# Tuning an antibody Fv against an EthD family reductase

An arginine on a target helix marked one side of this site, offering a positive charge at its tip and a hydrocarbon stem for rings to lean on. The target was an EthD family reductase from Actinomycetes, possibly just one domain of it, and the binder was an antibody Fv. Nobody measured binding here: every structure and outcome came from a predictive model.

Target sequence: MVRFLVVYETPTDPAAFDEHYRQVHIPLAKKLPGLRRYTVSRDVAALRGEPFYLVAELDWDDMDALRAAFASPEGQATARDIAELVPDGGIRSMIFELNDA

Starting design: VH: EVQLVESGGGLVQPGGSLRLSCAASGFKLSVSAYHWVRQAPGKGLEWVASINTFVRASYYADSVKGRFTISADTSKNTAYLQMNSLRAEDTAVYYCARPNGAGFGYYFSRVYWGQGTLVTVSS VL: DIQMTQSPSSLSASVGDRVTITCRASQSIGIFLAWYQQKPGKAPKLLIYSADKLQSGVPSRFSGSRSGTDFTLTISSLQPEDFATYYCQQSYDAYWTFGQGTKVEIK

The predicted pose of the binder on its target:
């Protein structure tokens, strides 16, 4: 299992971000091939430091499945949408394998 | 300081082959996209090929498809352009371009450029 | 292919002039348009990315704008170092295309 984690800082215009994320970005990302799970945070609470505005987690069976999703037309459309969603930046993303502790 | 250095240009006869290299240094991540763009003498910029080393996909302009092959060695932070069946119209300065960071597609518009390497295809 | 039609091909201007260069895309490309400056014997230099965002270290006299598929680079007050060739470039898909260039010459 591999996870793509995306964290967003507080956007310049939170209302515009929320509307675009819900109406445009989520529908695009739901079409990603091989996607096993897609969760979006609610009511982020920071225990230390500044809170992230929104946390998204997307899971695939393995790294090859994730790469195929990113290379697909759906993956390219989702990647393009990031530039419209966060035109001023404030996004970080990472990919890692999941192992039981 | 990020830097791209192209090499491998030179004089070659029509029908010949040449391999260009683009050595990258100072970039944060070893996986990235590389782009080759050429400029014929007195002409504008023409995109040639791209590779994304994370998704392992390559793309080519119609003018070079079947003759040129883009590749990369992420352990050496180097991209390559293998040019076969060269024609006089391939004569150009060849630039390498690369973003400072890993993007998921080729749509990243913040790229760094090398200084170029000259390829001359002439009898 | 997405074609980028850039105009004018060349222009003459004096220091202090306002200069406007346009590019039209053959289809919708959203904000995926960059502007480059190139001086003879040098690699292209990024000025504007995402249609209207100023690259770090680029003077604020450069600006970009978008209206549908029409894109504009503006130099508000031309300086001696701005005499160069300018290119637009789309990065909407994997198959990049450039405008044919606009040479800005001293009058």
């Amino acid at each position: 299992m591999v996870r793509f984690l995306v964290v967003y800082e507080t956007p310049t215009d939170p209302a515009a971000f929320d509307e675009h994320y819900r109406q445009v970005h989520i529908p695009l990302a739901k079409k990603l091939p091989g996607l096993r799970r897609y969760t979006v945070s609610r009511d982020v609470a920071a225990l230390r430091g500044e809170p992230f505005y929104l946390v998204a987690e997307l899971d695939w069976d393995d790294m090859d499945a994730l790469r195929a999703a990113f290379a697909s037309p759906e993956g390219q459309a989702t990647a393009r949408d990031i530039a419209e969603l966060v035109p001023d930046g404030g996004i970080r993303s990472m990919i890692f394998e999941l192992n039981d502790a | 300081e990020v830097q791209l250095v192209e090499s491998g240009g030179g004089l070659v006869q029509p029908g010949g082959s040449l391999r260009l290299s683009c050595a990258a240094s100072g970039f944060k991540l070893s996986v990235s996209a590389y782009h080759w763009v050429r400029q014929a003498p007195g002409k504008g910029l023409e995109w040639v090929a791209s590779i994304n080393t994370f998704v392992r996909a390559s793309y080519y302009a119609d003018s070079v498809k079947g003759r040129f092959t883009i590749s990369a060695d992420t352990s050496k932070n180097t991209a390559y352009l293998q040019m076969n069946s060269l024609r006089a119209e391939d004569t150009a300065v060849y630039y390498c371009a690369r973003p400072n960071g890993a993007g998921f597609g080729y749509y990243f518009s913040r790229v760094y450029w090398g200084q170029g390497t000259l390829v001359t295809v002439s009898s | 292919d997405i074609q980028m039609t850039q105009s004018p091909s060349s222009l003459s201007a004096s220091v202090g002039d306002r200069v406007t260069i346009t590019c039209r895309a053959s289809q919708s490309i959203g904000i995926f348009l960059a502007w480059y400056q190139q001086k003879p014997g040098k690699a292209p230099k990024l000025l504007i990315y995402s249609a209207d965002k100023l690259q770090s270290g680029v003077p604020s006299r450069f600006s970009g704008s978008r209206s549908g598929t029409d894109f504009t680079l503006t130099i508000s007050s031309l300086q001696p170092e701005d005499f160069a060739t300018y290119y637009c470039q789309q990065s909407y898909d994997a198959y990049w295309t450039f405008g044919q260039g606009t040479k800005v010459e001293i009058k």

Heavy- and light-chain residues carry the prefixes H: and L:, target residues carry none, and numbering is sequential along each chain. At each step, a script made one or more swaps in the best design so far, called the reference.

At the start, CDR-H2 lay against the helical stretch from Met63 to Ala71, and CDR-H3 reached the strand residue Phe4. The arginine, Arg80, sat among H:Tyr107, L:Phe32 and L:Tyr92.

## The heavy-chain loops and their neighbors

Step 1 combined H:Phe54Lys in CDR-H2, H:Tyr107Val in CDR-H3 and L:Tyr92Asn in CDR-L3. The variant's predicted grip on the target loosened sharply. H:Phe54 had nestled among Met63, Leu66, Arg67, Phe70 and Ile95, while both tyrosines had leaned on Arg80. The model could not place the variant reliably. Lysine would be an awkward partner for a greasy patch bordered by arginine, but with three rings removed together, no single swap could be blamed.

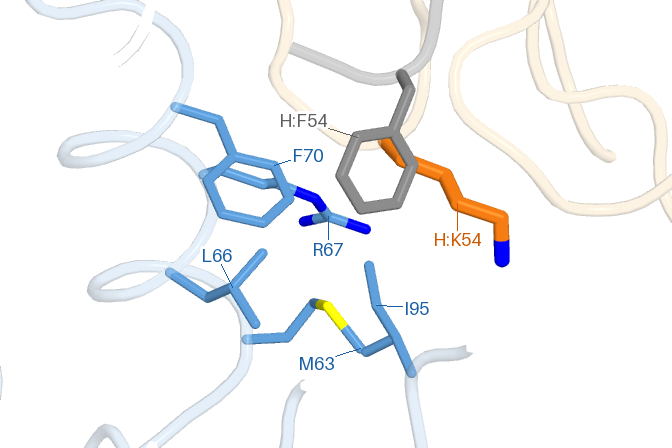
H:Phe54Lys beside Met63, Leu66, Arg67, Phe70 and Ile95, with the old side chain in gray, the new one in orange and target residues in blue. The close-ups each come from a single predicted structure, whose polar contacts are dashed; the description keeps to bonds found in a majority of the models.

Step 2 tried H:Tyr107Gln alone. Applied to the reference, it disfavored binding in the model. The tyrosine had rested on Arg80, whereas glutamine found no lasting partner, and the backbone hydrogen bond from H:Phe104 to Gln76 also disappeared. A broad ring probably offered surface, and support for the loop, that a flexible amide could not.

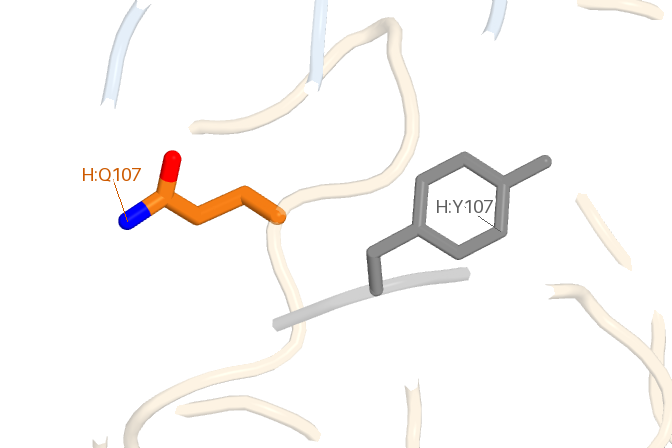
H:Tyr107Gln, with the old binder laid onto the new pose and no target residue near enough to draw.

Step 3 brought together H:Val55Phe in CDR-H2, H:Gly105Ser in CDR-H3 and L:Ile31Phe in CDR-L1. Against the reference, the trio likely lost on binding. Position 55 kept Phe70 but let go of Ala71, the serine lost glycine's faint touch on Gln76, and position 31 stayed on Ala83. Next door, H:Phe54 came away from Met63, Leu66 and Arg67, so the added bulk may have dislodged a well-seated neighbor.

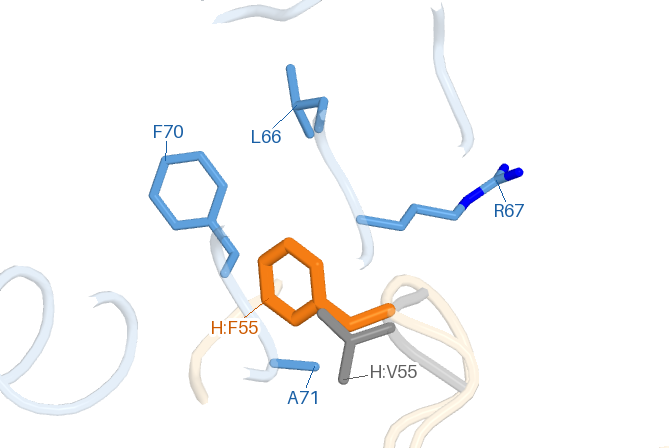
H:Val55Phe beside Leu66, Arg67, Phe70 and Ala71.

## The light-chain rim and CDR-H3

Step 4 paired L:Gly30Arg in CDR-L1 with L:Lys53Glu in CDR-L2. For this binder, predicted association with the target was strongly disfavored relative to the reference. The glycine had made no stable contact, the lysine had grazed the loop residues Pro87 and Asp88, and the variant had no trustworthy pose. Glutamate may have been repelled by Asp88, or the loop may have needed glycine's flexibility.

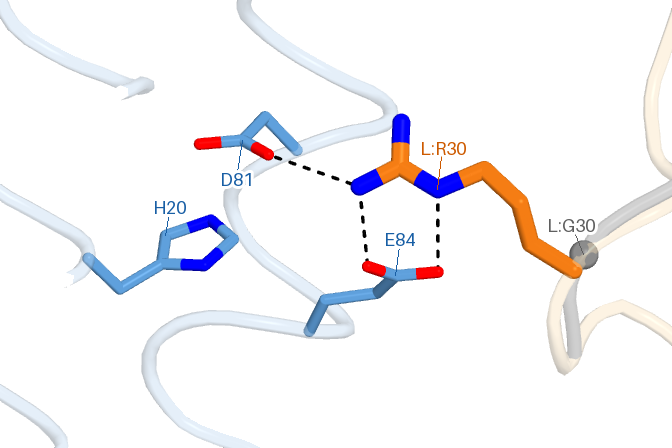
L:Gly30Arg near His20, Asp81 and Glu84.

Step 5 made H:Phe104Glu in CDR-H3 and L:Phe32Ala in CDR-L1. The short version: much worse predicted binding. H:Phe104 had pressed against Phe4 and Phe70, and L:Phe32 had covered Arg80 and Ala83. Again, no dependable pose emerged. Burying a carboxylate among aromatic rings is costly, and alanine leaves most of a ring's space empty, so either swap could have contributed.

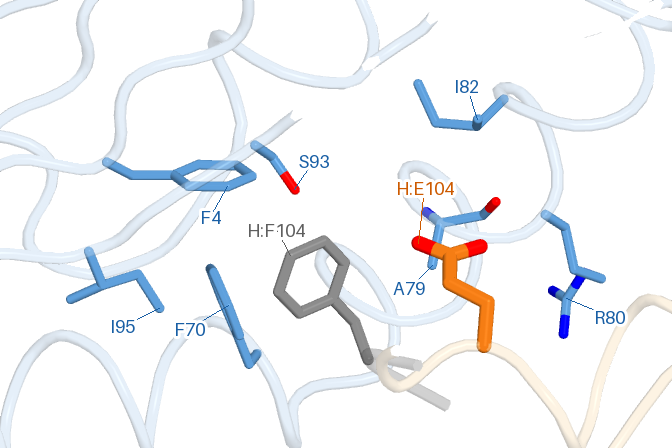
H:Phe104Glu, with the variant laid onto the earlier design's pose, among residues including Phe4, Phe70, Ile82 and Ile95.

Step 6 introduced H:Gly105Glu and L:Tyr92Gly. When it came to this pair, predicted binding got worse. The glutamate gained a hydrogen bond to Ser93, but position 92, which had held Arg80 through packing and a backbone hydrogen bond, now only skimmed it. H:Tyr107 left Arg80 too, H:Phe54 stopped packing on Arg67, and H:Phe104 lost its bond to Gln76. The new polar contact apparently did not make up for these losses, and the starting design remained the reference.

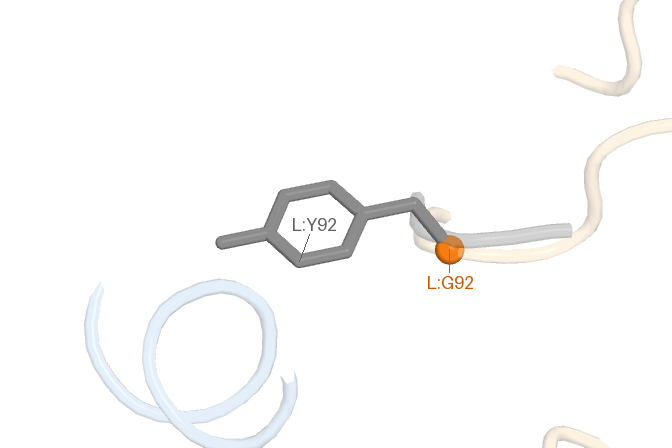
L:Tyr92Gly, with the old binder laid onto the new pose and no target residue within drawing range.

## The heavy chain around Phe70

Step 7 tested H:Val55Leu alone. The modelled grip on the target tightened. Valine had touched Phe70 and Ala71, while leucine packed only on Phe70; H:Phe54 also lost Phe70, and H:Tyr107 lost Arg80. These contacts did not explain the gain, though leucine's longer nonpolar side chain may have fitted the helix surface better. This variant became the reference.

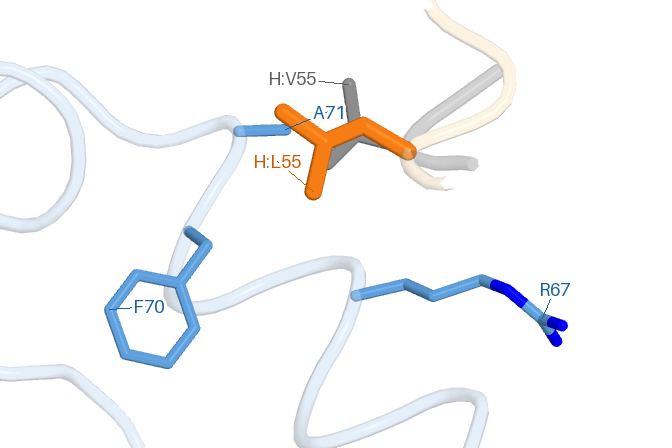
H:Val55Leu beside Arg67, Phe70 and Ala71.

Step 8 added H:Ala57Val in CDR-H2 with H:Gly103Phe and H:Tyr106Trp in CDR-H3. Applied to the reference, the set favored binding in the prediction. None of the old residues had engaged the target consistently. Now the valine brushed Ala71, the phenylalanine Ser93 and the tryptophan Gln76. Larger side chains may have begun to fill gaps, although such light contacts could not single out a cause. All three were carried forward.

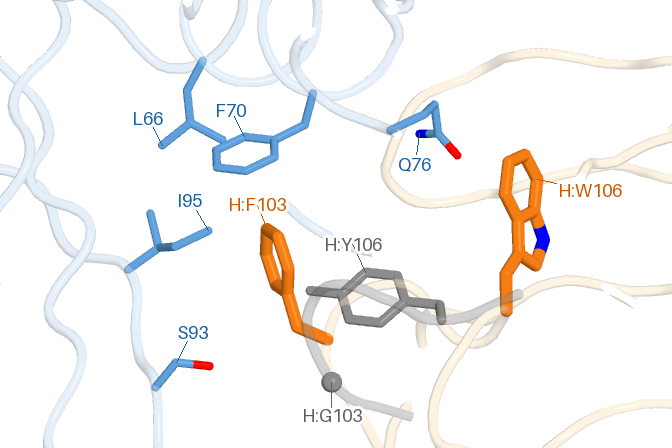
H:Tyr106Trp and H:Gly103Phe near Leu66, Phe70, Gln76, Ser93 and Ile95.

Step 9 joined H:Leu29Phe in CDR-H1 to H:Ala102Arg in CDR-H3. Against the reference, the pair likely won on binding. Neither position had a steady hold on the target before or after, but the pose shifted. H:Phe103 settled onto Ile82 and Ile91, and H:Trp106 formed a hydrogen bond to the backbone of Phe70, while H:Phe54 gave up packing on Met63 and Arg67. The effect seemed indirect, perhaps a reshaping of the loops that seated the rings added in step 8. Both swaps entered the reference.

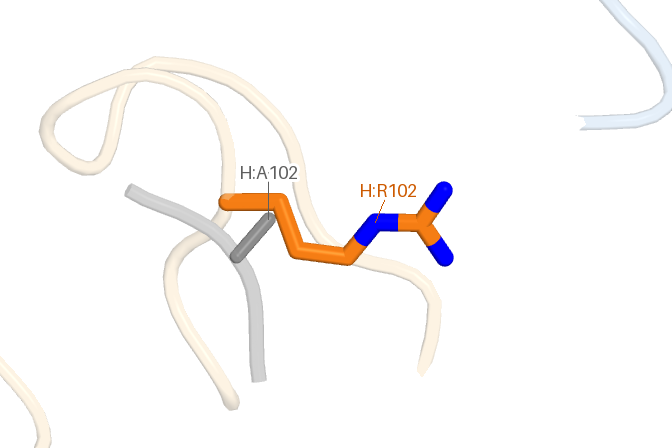
H:Ala102Arg, with no target residue close enough to be shown.

## Around Arg80 and Ile82

Step 10 combined H:Phe103Tyr with L:Tyr92Glu. For the binder carrying them, computed association fell far below that of the reference. The new tyrosine kept Ile82 and Ile91 and added Ala79, while the glutamate retained the contacts with Arg80 and added a salt bridge. The contacts alone therefore did not account for the loss. A hydroxyl among nonpolar residues and a charge at an interface both shed water at a cost, which may have gone unrepaid.

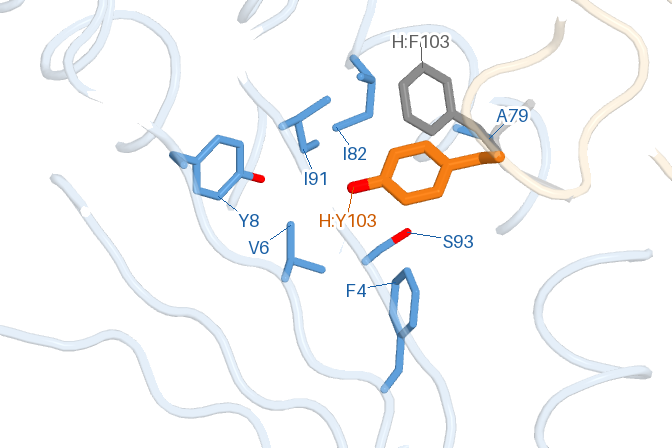
H:Phe103Tyr among residues including Phe4, Ala79, Ile82 and Ile91.

Step 11 repeated H:Phe103Tyr, this time with L:Phe32Glu. In brief: binding was predicted to be far weaker. In a shifted pose, the tyrosine lay on Phe4, Ala79 and Ile82 but left Ile91, and the glutamate hardly reached Arg80 and Ala83, which the ring had covered. H:Leu55 lost Arg67 and Ala71, and H:Trp106 lost its bond to Phe70. New contacts from H:Phe54 to Met63 and H:Tyr59 to Gln76 did not appear to compensate. Once more, placing an acid near Arg80 had not been enough.

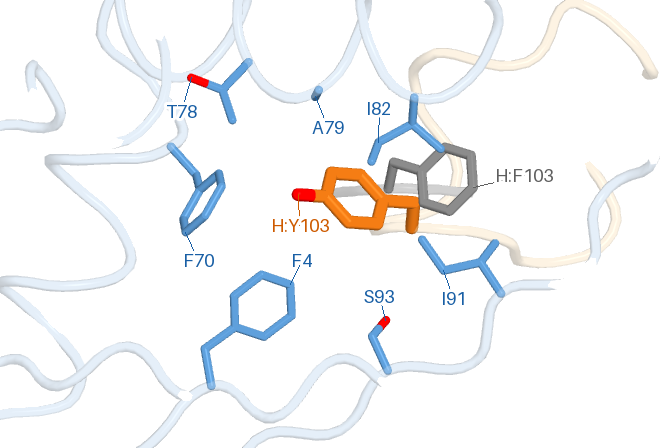
H:Phe103Tyr with neighbors including Phe4, Phe70, Ala79, Ile82 and Ile91.

Step 12 made L:Phe32Tyr in CDR-L1 and L:Ala94Arg in CDR-L3. With these two, predicted binding got worse. The tyrosine stayed on Arg80 and hydrogen-bonded to its backbone but lost Ala83; the arginine, like alanine, merely grazed Gln76. H:Arg102 reached Ile91, but H:Phe104 lost Leu66, and H:Trp106 lost Ala79 and its bond to Phe70. Small adjustments in the light chain had seemingly unsettled CDR-H3.

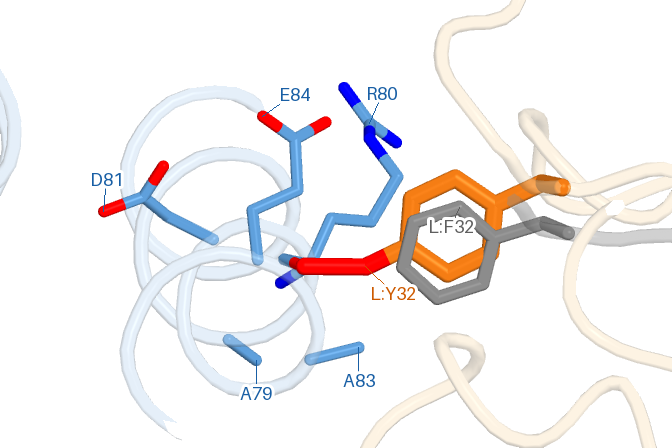
L:Phe32Tyr beside Ala79, Arg80, Asp81, Ala83 and Glu84.

Step 13 grouped H:Phe104Val, L:Ile31Pro and L:Ala94Phe. The variant's grip was predicted to loosen. H:Phe104 had by now been wedged among Phe4, Leu66, Phe70 and Ile95, whereas valine only brushed Phe70 and Ala79. Proline gave up the isoleucine's packing on Glu84, H:Phe103 left both target isoleucines, and H:Leu55 left Arg67. There were gains at the edge: L:Phe94 met Gln76, H:Trp106 met Arg80, and L:Asp93 formed a salt bridge with Arg80. Valine was nonpolar but probably too short for the pocket.

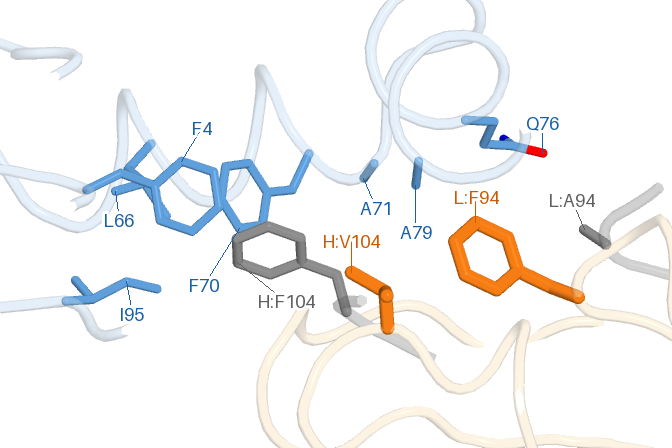
H:Phe104Val and L:Ala94Phe near residues including Phe4, Leu66, Phe70, Gln76 and Ile95.

Step 14 coupled H:Phe103Met with L:Tyr92Glu. Applied to the reference, they heavily disfavored binding in the model. Methionine did not hold Ile82 or Ile91, and the glutamate again formed a salt bridge with Arg80, now without the backbone hydrogen bond. As the pose moved, H:Phe54 regained Met63 and Arg67, but H:Trp106 lost Ala79 and its bond to Phe70, and H:Tyr107 lost Ala83. A flexible chain may have been a poor substitute for a rigid ring, though the glutamate could also have been responsible.

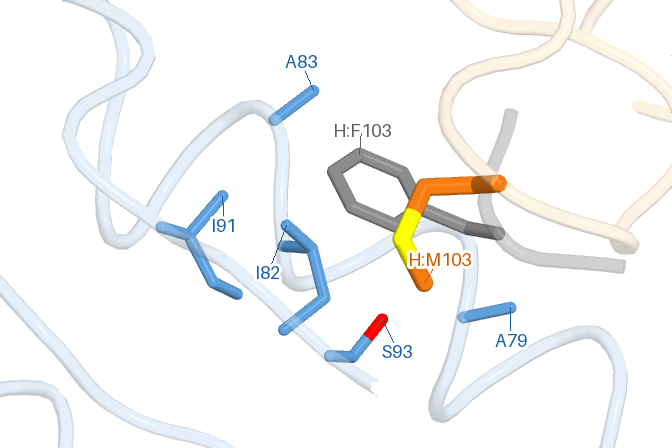
H:Phe103Met near Ala79, Ile82, Ala83, Ile91 and Ser93.

Step 15 paired H:Tyr107Ser with L:Phe32Leu. Against the reference, they likely lost on binding by a wide margin. Both rings had rested on Ala83; afterward, serine had no stable contact and leucine kept only Arg80. H:Phe103 lost Ile91 and H:Trp106 lost Ala79 and its bond to Phe70, even as H:Phe54 recovered Met63 and Arg67. Alanine's small side chain leaves a shallow surface, which large, flat residues probably covered best.

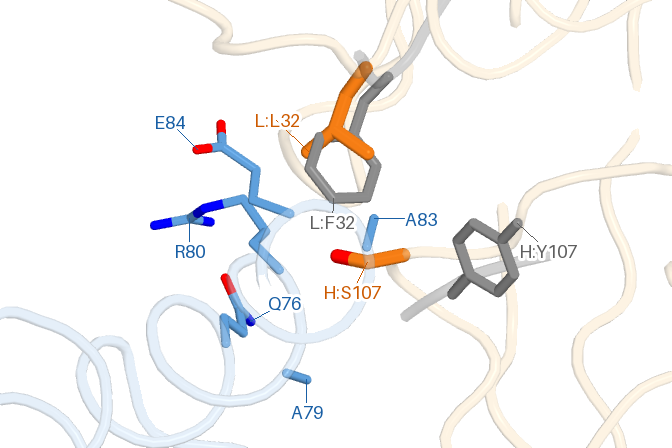
L:Phe32Leu and H:Tyr107Ser near Gln76, Ala79, Arg80, Ala83 and Glu84.

## CDR-H2 and CDR-L1 on the target helices

Step 16 tried H:Leu55Asp alone. For this binder, predicted association was strongly disfavored relative to the reference. Leucine had come to span Arg67, Phe70 and Ala71, but aspartate kept only Ala71 and formed no salt bridge with Arg67. H:Phe54 moved onto Arg67 and Phe70, and H:Tyr107 onto Gln76, while H:Arg56 lost its packing on Arg67 and H:Phe104 lost Phe4 and Leu66. Since the two side chains branch alike, the result suggested that this spot wanted a nonpolar surface.

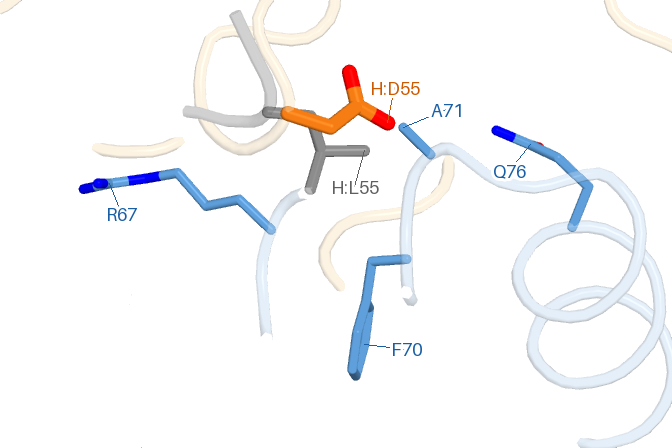
H:Leu55Asp beside Arg67, Phe70, Ala71 and Gln76.

Step 17 combined H:Tyr59Gly in CDR-H2 with L:Phe32Trp. The short version here: binding was expected to be worse. Glycine lost the tyrosine's light touch on Ala71 and Gln76, while tryptophan preserved the packing on Arg80 and Ala83. Elsewhere, H:Leu55 lost Arg67, and H:Phe104 lost Leu66 and Ile95. The tyrosine may have braced its loop, or the larger ring may have nudged the binder out of position.

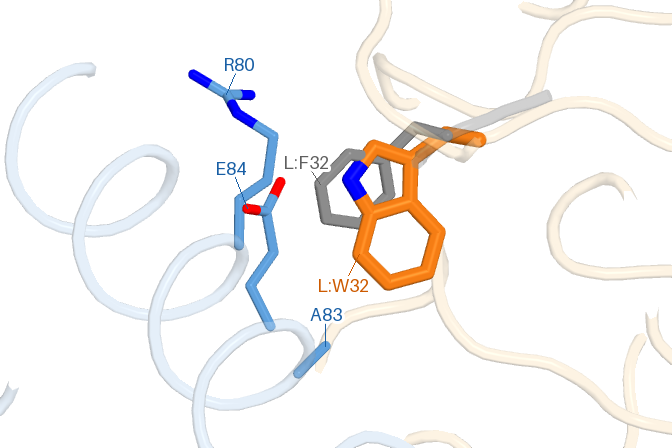
L:Phe32Trp against Arg80, Ala83 and Glu84.

Step 18 made H:Leu55Gln, H:Tyr59Trp and L:Ile31Val. With this set, modelled binding got much worse. Glutamine kept Ala71 and hydrogen-bonded to the backbone of Phe70, but surrendered leucine's packing on Arg67 and Phe70. Tryptophan found no steady partner, and valine only skimmed Ala83 and Glu84. H:Phe54 picked up Arg67, while H:Trp106 lost its bond to Phe70 and H:Tyr107 lost Ala83. The result fitted a nonpolar preference at position 55, without isolating it.

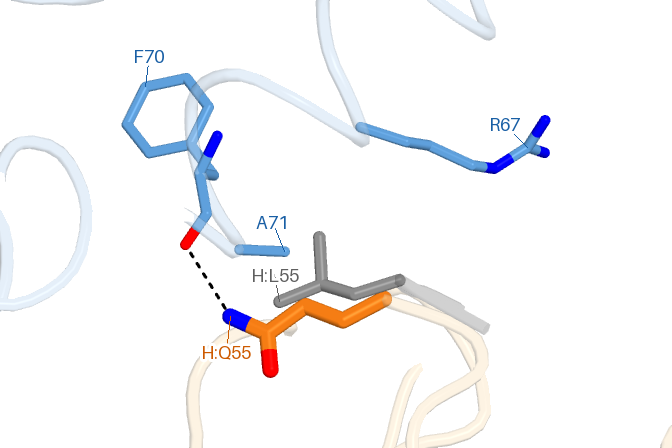
H:Leu55Gln beside Arg67, Phe70 and Ala71.

## The interface as a whole

The best design was the one from step 9, carrying H:Leu29Phe, H:Val55Leu, H:Ala57Val, H:Ala102Arg, H:Gly103Phe and H:Tyr106Trp with an unchanged light chain. It was predicted to bind far better than the start, and its interface was modelled with confidence.

Final design: VH: EVQLVESGGGLVQPGGSLRLSCAASGFKFSVSAYHWVRQAPGKGLEWVASINTFLRVSYYADSVKGRFTISADTSKNTAYLQMNSLRAEDTAVYYCARPNGRFFGWYFSRVYWGQGTLVTVSS VL: DIQMTQSPSSLSASVGDRVTITCRASQSIGIFLAWYQQKPGKAPKLLIYSADKLQSGVPSRFSGSRSGTDFTLTISSLQPEDFATYYCQQSYDAYWTFGQGTKVEIK

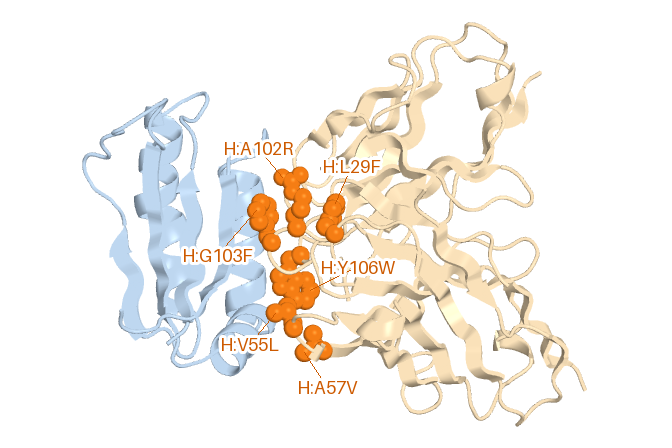
The whole final complex, with the target in pale blue, the binder in pale orange and side chains that differ from the start as orange spheres.

The predictions favored a nonpolar core built largely from rings. H:Phe104 filled the pocket of Phe4, Leu66, Phe70 and Ile95, with H:Phe54 alongside on Leu66 and Ile95. H:Phe103 covered Ile82 and Ile91, and H:Trp106 lay on Gln76 and Ala79 while hydrogen-bonding to the backbone of Phe70. Single swaps gave the clearest evidence: leucine beat both valine and aspartate at heavy position 55, and tyrosine beat glutamine at heavy position 107.

Around Arg80 and Ala83, the favored arrangement was aromatic cover from L:Phe32, L:Tyr92 and H:Tyr107. Salt bridges sat at the rim, joining H:Arg56 to Asp64 and L:Lys53 to Asp88. The predictions argued against putting charges or polar groups into the core, shrinking its rings, or trading packing on Arg80 for an acid, although most of those swaps were tested only in combination.